Nanobody mutations against elongation factor 1-beta

A lone phenylalanine sits among the strands that form this binding site on elongation factor 1-beta from Thermoprotei, a protein involved in translation. The binder is a 118-residue nanobody with three binding loops, CDR1 to CDR3. Every structure here is computed, and so is every verdict on whether binding rises, falls or holds; nothing is measured.

Target sequence: MARVAVLIRVLPEDAELKPEELKNRIAEKLPQKYQIAQYQAEPIAFGLEALRMVIFMPEETEGGTEELETIIQSVPGVSQLDVLNVTRLQE

Starting nanobody: EVQLVESGGGVVQPGGSLRLSCAASGFKIITGPMYWYRQAAGIERELIATILADGIIHYVDSVKGRFTISRDNSENTMYLQMNSLRAEDTGLYYCARDVYQFLVSKYWGQGTLVTVSS

A model of the two together, with the target as the first chain:
């Protein structure tokens, strides 16, 4: 089954909520078909860091990234989510 | 300045064990996907093991149950424990890292040679 890599940027509601903790909260809520392949902190402003993630998911997922986005938006501490890029994996 | 350096290859008899190391610099290994590949003479490189940032691990069928991938954040090093080695495991073993931005960059180590022979 072909997969895609989805590049996502997530902003926390509170500057004290660090990207590693936000990533862990997201990981707890993600169904197994969504795998966190990569993550990093991205400084946005003084004291505020965004979480950048790459998530692997099946290419033929109904609704594209809609379910993934809904789940991440529901995670406590998530203020804003942006899908920055979708790239087909060369498996 | 991203670098990957494999070590731990050598000559071993069938049924033996080896532990390969992949020391990384220029990035933290736990933040993105890490791979082991191998290449036998005259054959294309074969992906054999993957570990993702969230810790999900995948093996190709030919090594399942015999090889174990792991990583050590404090040493920034990935490992491949290879048990019950067979002649067909002989080859050059590489570690690799994909970095996903708008384009995907793949980084390779130089390889470490594993020879399984009587």
């Amino acid at each position: 089954m072909a997969r895609v890599a989805v590049l996502i940027r997530v902003l926390p509601e509170d500057a004290e909520l660090k990207p590693e903790e936000l990533k862990n909260r997201i990981a707890e809520k993600l169904p197994q078909k969504y795998q966190i392949a990569q993550y990093q902190a991205e400084p946005i402003a003084f004291g505020l860091e965004a979480l950048r993630m790459v998530i692997f998911m099946p290419e033929e997922t109904e609704g594209g990234t809609e379910e993934l986005e809904t789940i991440i938006q529901s995670v406590p501490g998530v203020s804003q989510l942006d899908v920055l890029n979708v790239t087909r994996l060369q498996e | 300045e991203v670098q990957l350096v494999e070590s731990g290859g050598g000559v071993v008899q069938p049924g033996g064990s080896l532990r390969l190391s992949c020391a990384a610099s220029g990035f933290k290994i736990i933040t993105g996907p890490m791979y082991w590949y191998r290449q036998a003479a005259g054959i294309e490189r074969e992906l054999i093991a993957t570990i993702l940032a969230d810790g999900i691990i995948h093996y190709v069928d030919s090594v399942k149950g015999r090889f174990t991938i792991s990583r050590d954040n404090s040493e920034n090093t990935m490992y491949l424990q290879m048990n019950s080695l067979r002649a067909e495991d002989t080859g050059l073993y590489y570690c690799a890292r994909d970095v996903y931005q708008f384009l995907v960059s793949k980084y390779w180590g130089q390889g470490t040679l594993v020879t399984v022979s009587s």

Numbering runs sequentially along each chain, with no antibody scheme. Each candidate makes one nanobody mutation in the baseline, the best design so far.

1. Problem: Ala53 in CDR2 forms a backbone-to-backbone hydrogen bond with target Ala37 and rests against Ala37, Gln38 and Tyr39. What does A53S do? Solution: It is expected to hurt badly, and the baseline stays. No reliable complex emerges. Serine adds only a hydroxyl, but burying that group beside paired backbones may cost more than it returns.

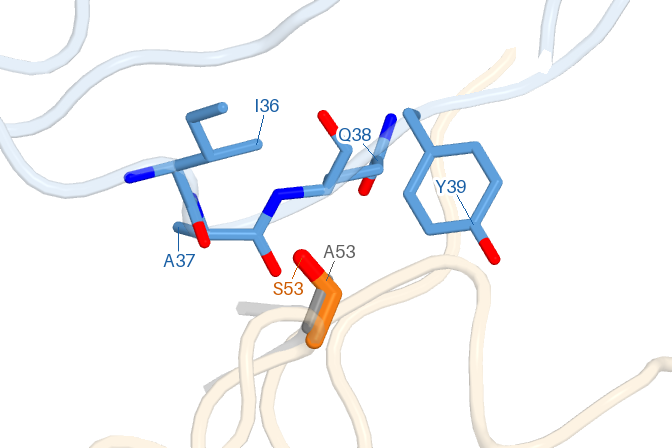
A53S overlaid on the baseline pose, with the old side chain gray, the new one orange and target Ile36, Ala37, Gln38 and Tyr39 blue. The close-ups each come from a single predicted structure, whose polar contacts are dashed; only those that persist from model to model count as bonds in the text.

2. Problem: Asp54 in CDR2 lies against target Ile36, hydrogen bonding to its backbone through both main chain and side chain. How does D54L fare? Solution: This mutation is expected to hurt severely. The nanobody's placement becomes uncertain, plausibly because leucine, though similar in shape, cannot make the side-chain bond.

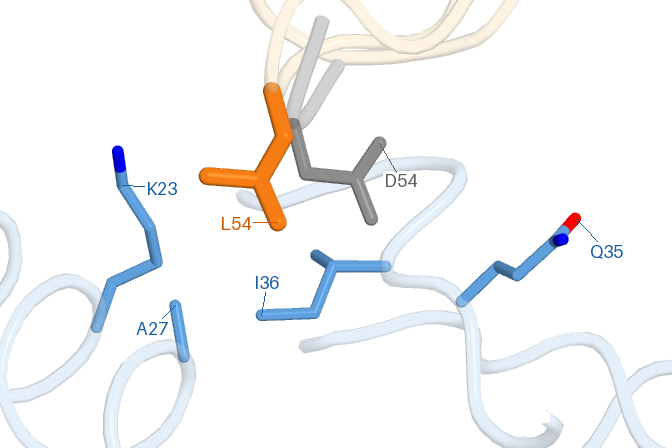
D54L on the baseline pose, near target Lys23, Ala27, Gln35 and Ile36.

3. Problem: Phe102 in CDR3 only grazes target Leu84 and Asn85. What follows from F102E? Solution: Glutamate is expected to help, and it joins the baseline. Its backbone hydrogen bonds to target Asn85. The gain may come from replacing an underused hydrophobic ring with a charge that suits both water and the nearby target Arg52.

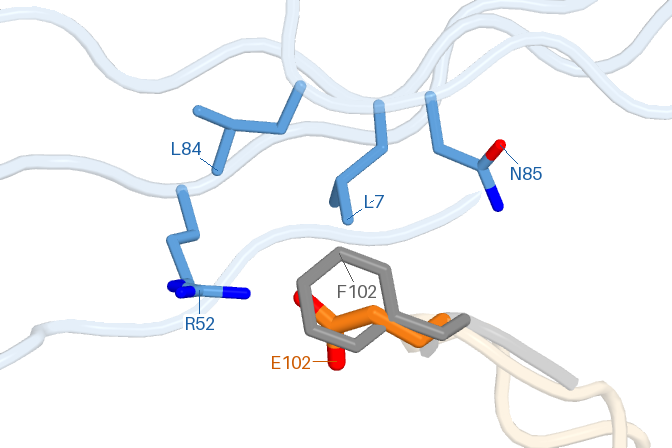
F102E with target Leu7, Arg52, Leu84 and Asn85.

4. Problem: Tyr100 in CDR3 covers target Ala5, Val54, Phe56 and Leu89, while its backbone bonds to target Gln38. What is the effect of Y100S? Solution: It is expected to hurt greatly. No dependable binding mode is found, and serine is probably far too small and polar to cover this hydrophobic patch.

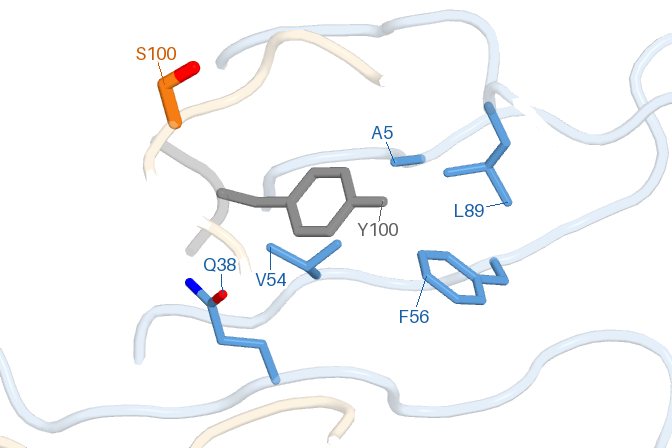
Y100S on the baseline pose, with target Ala5, Gln38, Val54, Phe56 and Leu89.

5. Problem: Leu52 in CDR2 nestles against target Gln35, Ala37 and Phe56. What happens with L52W? Solution: Tryptophan is expected to hurt badly. The complex cannot be modelled with confidence. Both residues are hydrophobic, so the likely trouble is fitting a double ring into the space leucine occupies.

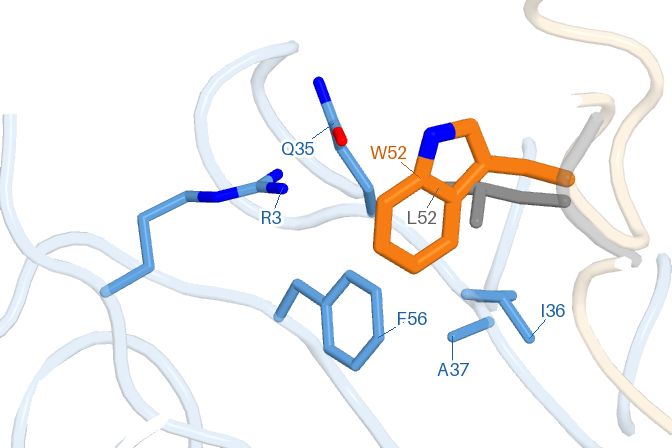
L52W on the baseline pose, beside target Gln35, Ala37 and Phe56.

6. Problem: Gly32 in CDR1 makes glancing contact with target Ala37 and Gln38. How does G32Y compare? Solution: The mutation is expected to hurt sharply, leaving no trustworthy arrangement of the two proteins. There may be no room for a ring, or the loop may need a backbone shape that favors glycine.

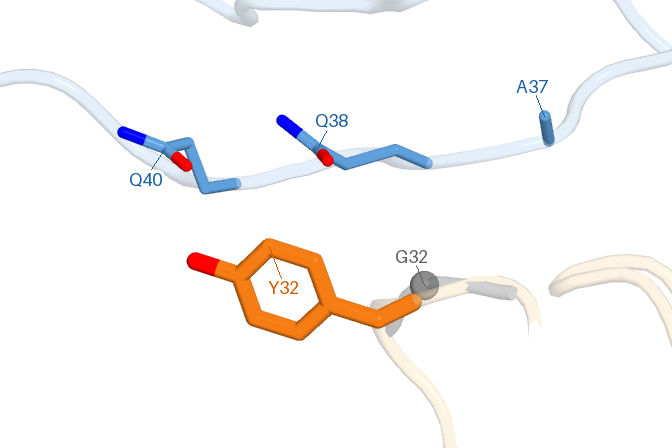
G32Y on the baseline pose, near target Ala37, Gln38 and Gln40.

7. Problem: Ile56 in CDR2 leans on target Gln35. What does I56T bring? Solution: It is expected to help, so the baseline now carries F102E and I56T. Threonine only brushes Gln35, and contacts alone do not explain the gain. A smaller, polar side chain may be more comfortable beside the glutamine and surrounding water.

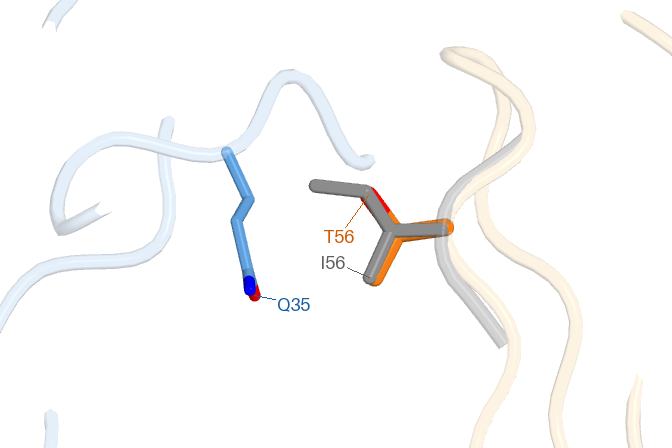
I56T beside target Gln35.

8. Problem: Glu102 in CDR3 hydrogen bonds through its backbone to target Asn85. What comes of E102R? Solution: Reversing the charge is expected to hurt severely, and glutamate stays. No reliable complex is available to inspect. Repulsion from target Arg52 would fit the order at this position: negative first, neutral next, positive last.

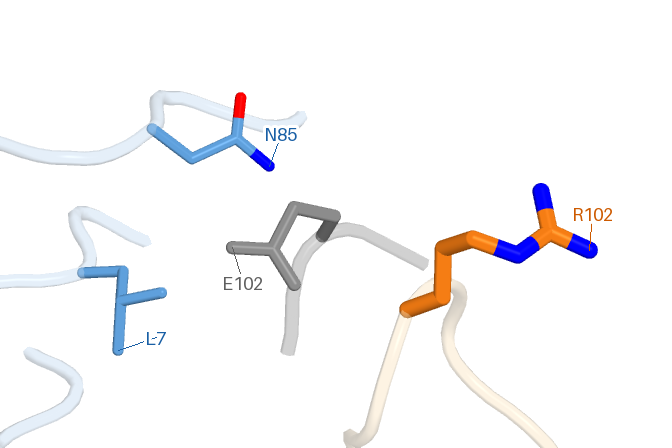
E102R on the baseline pose, with target Leu7 and Asn85.

9. Problem: Pro33 in CDR1 lightly touches target Ala37 and Gln38. What does P33Q do? Solution: Glutamine is expected to hurt greatly. The prediction settles on no convincing placement. Proline restricts its own backbone, so it may matter more for shaping the loop than for touching the target.

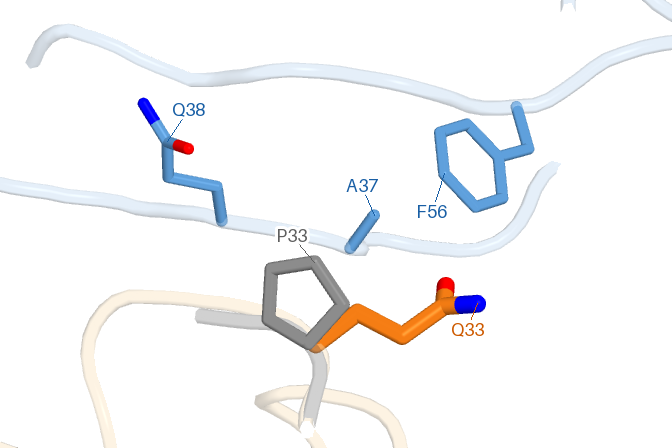
P33Q on the baseline pose, near target Ala37, Gln38 and Phe56.

10. Problem: Thr31 in CDR1 sits against target Tyr39, and their backbones share a hydrogen bond. How does T31A fare? Solution: Trimming the side chain is expected to hurt badly, and the binding mode becomes uncertain. Alanine could make the same backbone bond, which suggests that threonine's side chain supplies needed packing or steadies the loop.

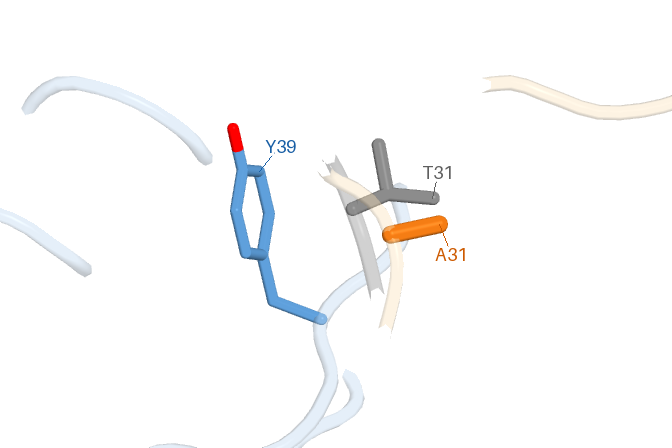
T31A on the baseline pose, beside target Tyr39.

11. Problem: Given the same packing and backbone bond between nanobody Thr31 and target Tyr39, what about T31H? Solution: Histidine is expected to hurt, though less than alanine. It keeps both contacts, so they do not explain the loss. Perhaps its ring replaces some of threonine's bulk while fitting less well.

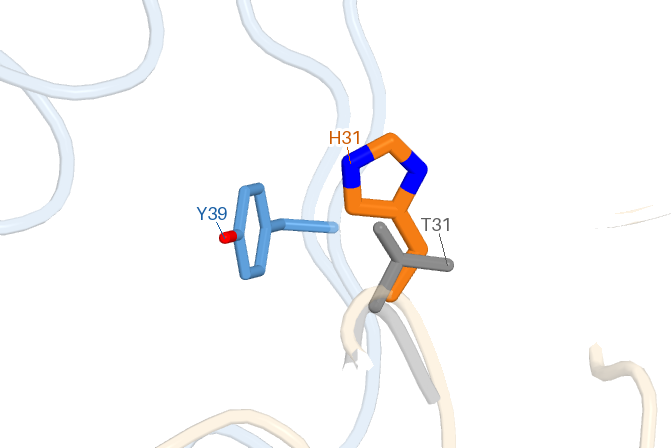
T31H beside target Tyr39.

12. Problem: Thr56 in CDR2 just reaches target Gln35. What changes with T56S? Solution: Predicted binding is essentially unchanged, and the baseline keeps threonine. Serine both contacts Gln35 and hydrogen bonds to it. That bond may merely replace one with water, so an added contact need not be a gain.

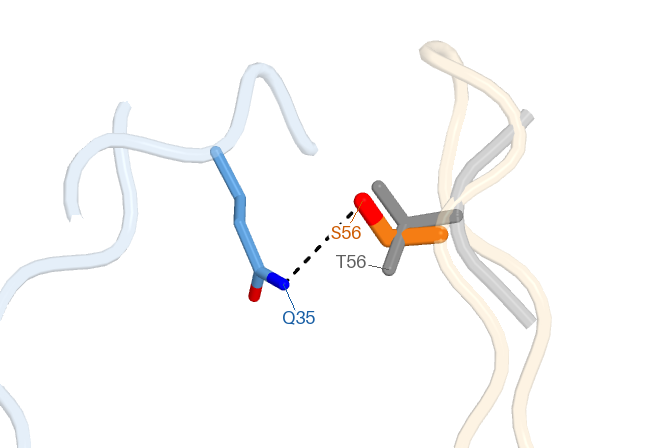
T56S beside target Gln35.

13. Problem: Nanobody Pro33 skims target Ala37 and Gln38. What is the result of P33L? Solution: Leucine is expected to hurt severely, with no credible complex predicted. A polar and a hydrophobic replacement now fare alike, strengthening the inference that proline's compact, constrained shape is what counts.

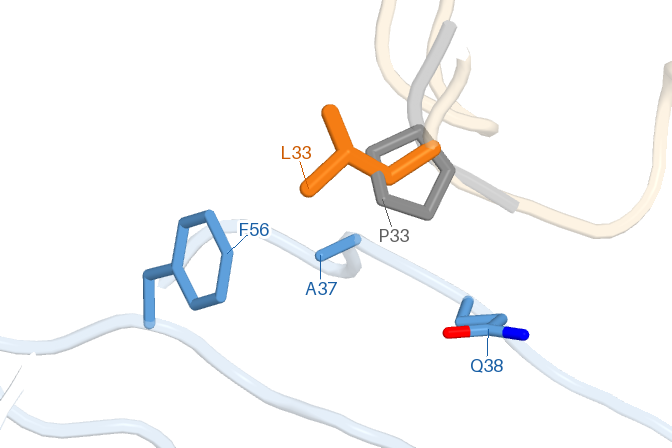
P33L on the baseline pose, with target Ala37, Gln38 and Phe56.

14. Problem: Nanobody Tyr100 lies across target Ala5, Val54, Phe56 and Leu89, with a backbone bond to target Gln38. How does Y100F compare? Solution: Removing the hydroxyl is expected to hurt, though less than removing the ring. Phenylalanine retains all those contacts, leaving the loss unexplained by them. The ring probably does much of the work, with the hydroxyl adding some polar contribution.

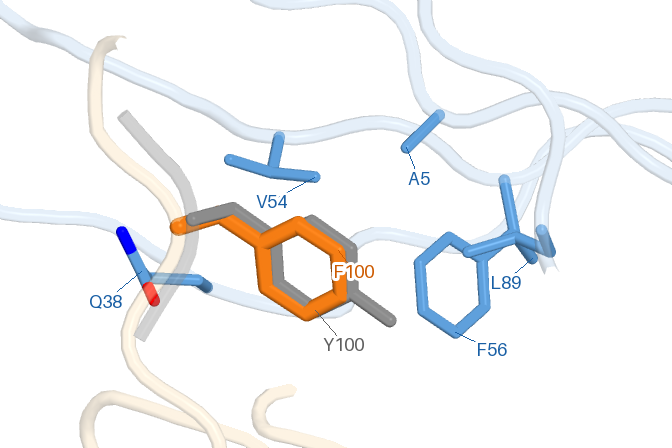
Y100F with target Ala5, Gln38, Val54, Phe56 and Leu89.

15. Problem: Asp98 in CDR3 has only marginal contact with target Gln38. What follows from D98I? Solution: It is expected to help greatly, and it enters the baseline. Isoleucine itself merely grazes target Gln38, Gln90 and Glu91, but contacts shift elsewhere. Nanobody Tyr35 and framework Leu47 now meet target Glu91, and nanobody Tyr100 reaches target Thr87. Meanwhile, nanobody Ala53 loses contact with target Gln38, and nanobody Glu102 loses its backbone bond to target Asn85. Removing a negative charge may let the target's acidic tail settle against the nanobody.

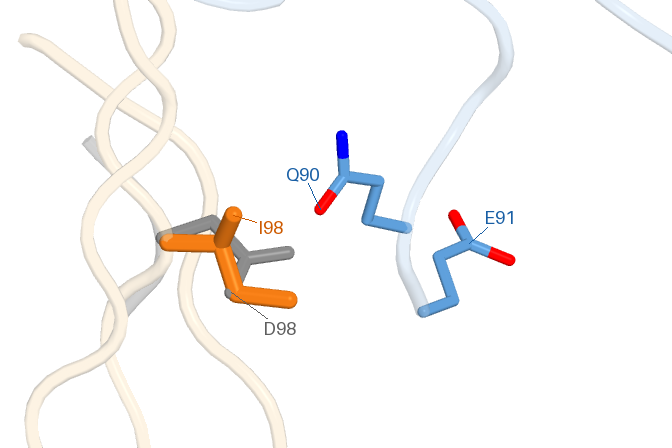
D98I with target Gln90 and Glu91.

16. Problem: Nanobody Asp54 touches target Ile36 and bonds to its backbone through main chain and side chain. What does D54F do? Solution: Phenylalanine is expected to hurt badly. As with leucine, the nanobody cannot be placed reliably, which points again to a need for a polar group facing that backbone.

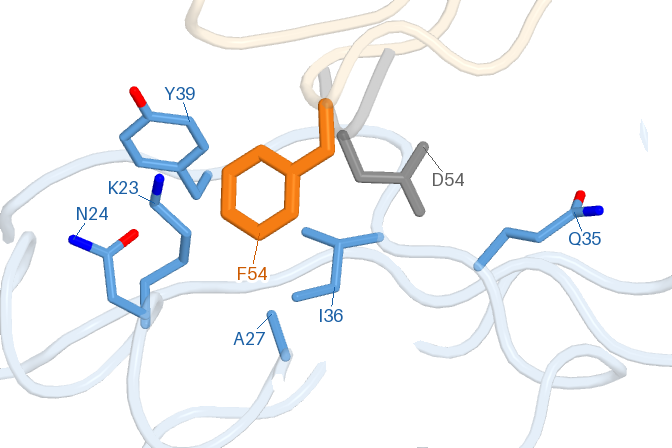
D54F on the baseline pose, near target Lys23, Asn24, Ala27, Gln35, Ile36 and Tyr39.

17. Problem: Gln101 in CDR3 hydrogen bonds to target Gln40 and Arg52, and through its backbone to target Asn85. What happens with Q101L? Solution: The mutation is expected to hurt, so glutamine stays. Leucine makes only faint contact with target Leu7, Gln38, Gln40 and Asn85. Nanobody Tyr100 also loses target Thr87, and nanobody Lys106 loses its packing and hydrogen bond with target Gln90. The glutamine's amide probably helps position the whole loop.

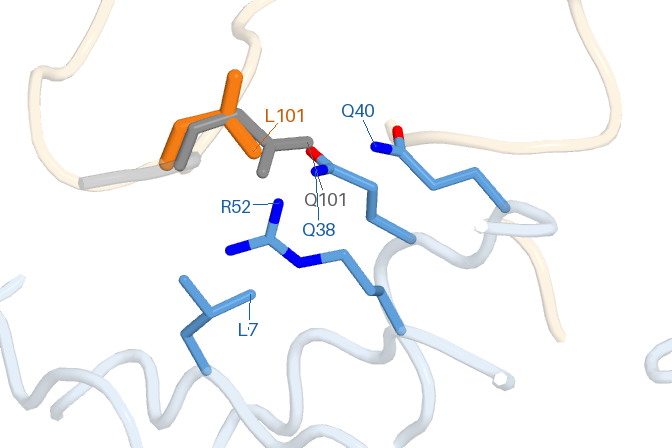
Q101L with target Leu7, Gln38, Gln40 and Arg52.

The best design overall carries I56T, D98I and F102E. Its interface is modelled with confidence, and it is predicted to bind far better than the start.

Final nanobody: EVQLVESGGGVVQPGGSLRLSCAASGFKIITGPMYWYRQAAGIERELIATILADGTIHYVDSVKGRFTISRDNSENTMYLQMNSLRAEDTGLYYCARIVYQELVSKYWGQGTLVTVSS

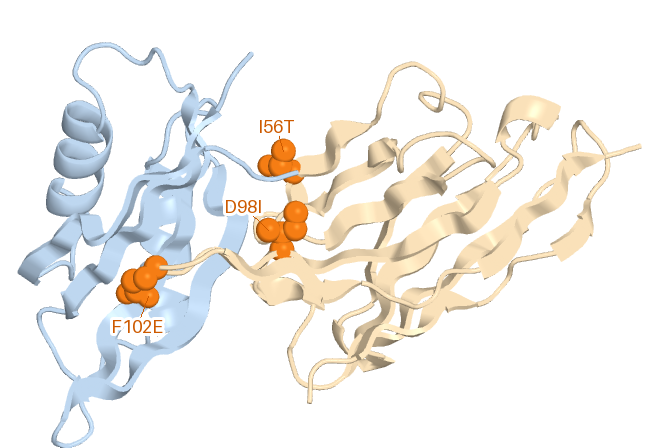
The final complex, with the target pale blue, the nanobody pale orange and the side chains changed by I56T, D98I and F102E as orange spheres.

The predictions favor a binder that pairs with the target's strand backbone: nanobody Thr31 with target Tyr39, nanobody Ala53 with target Ala37, and nanobody Asp54 with target Ile36. Side chains matter even here, with threonine, a tiny nonpolar group and a short hydrogen-bond acceptor preferred, respectively. Nanobody Gly32 and Pro33 probably maintain the loop shape needed. Around target Phe56, the favored cover is a medium-sized hydrophobic residue at nanobody position 52 and a complete tyrosine at 100.

Beyond that patch, the models prefer a glutamine at nanobody position 101 for its hydrogen bonds, and a glutamate at 102, which forms a salt bridge with target Arg52 in the final complex. Nanobody position 56 suits a small polar residue, either threonine or serine. Position 98 favors isoleucine over aspartate near the target's tail, where nanobody Tyr35 and Leu47 meet target Glu91, and nanobody Tyr100, Val104 and Lys106 engage target Gln90.

In the nanobody, the predictions argue against large rings at 32 or 52, a hydroxyl at 53, hydrophobic replacements at 54 or 101, a positive charge at 102, and giving up Thr31, Pro33 or any part of Tyr100.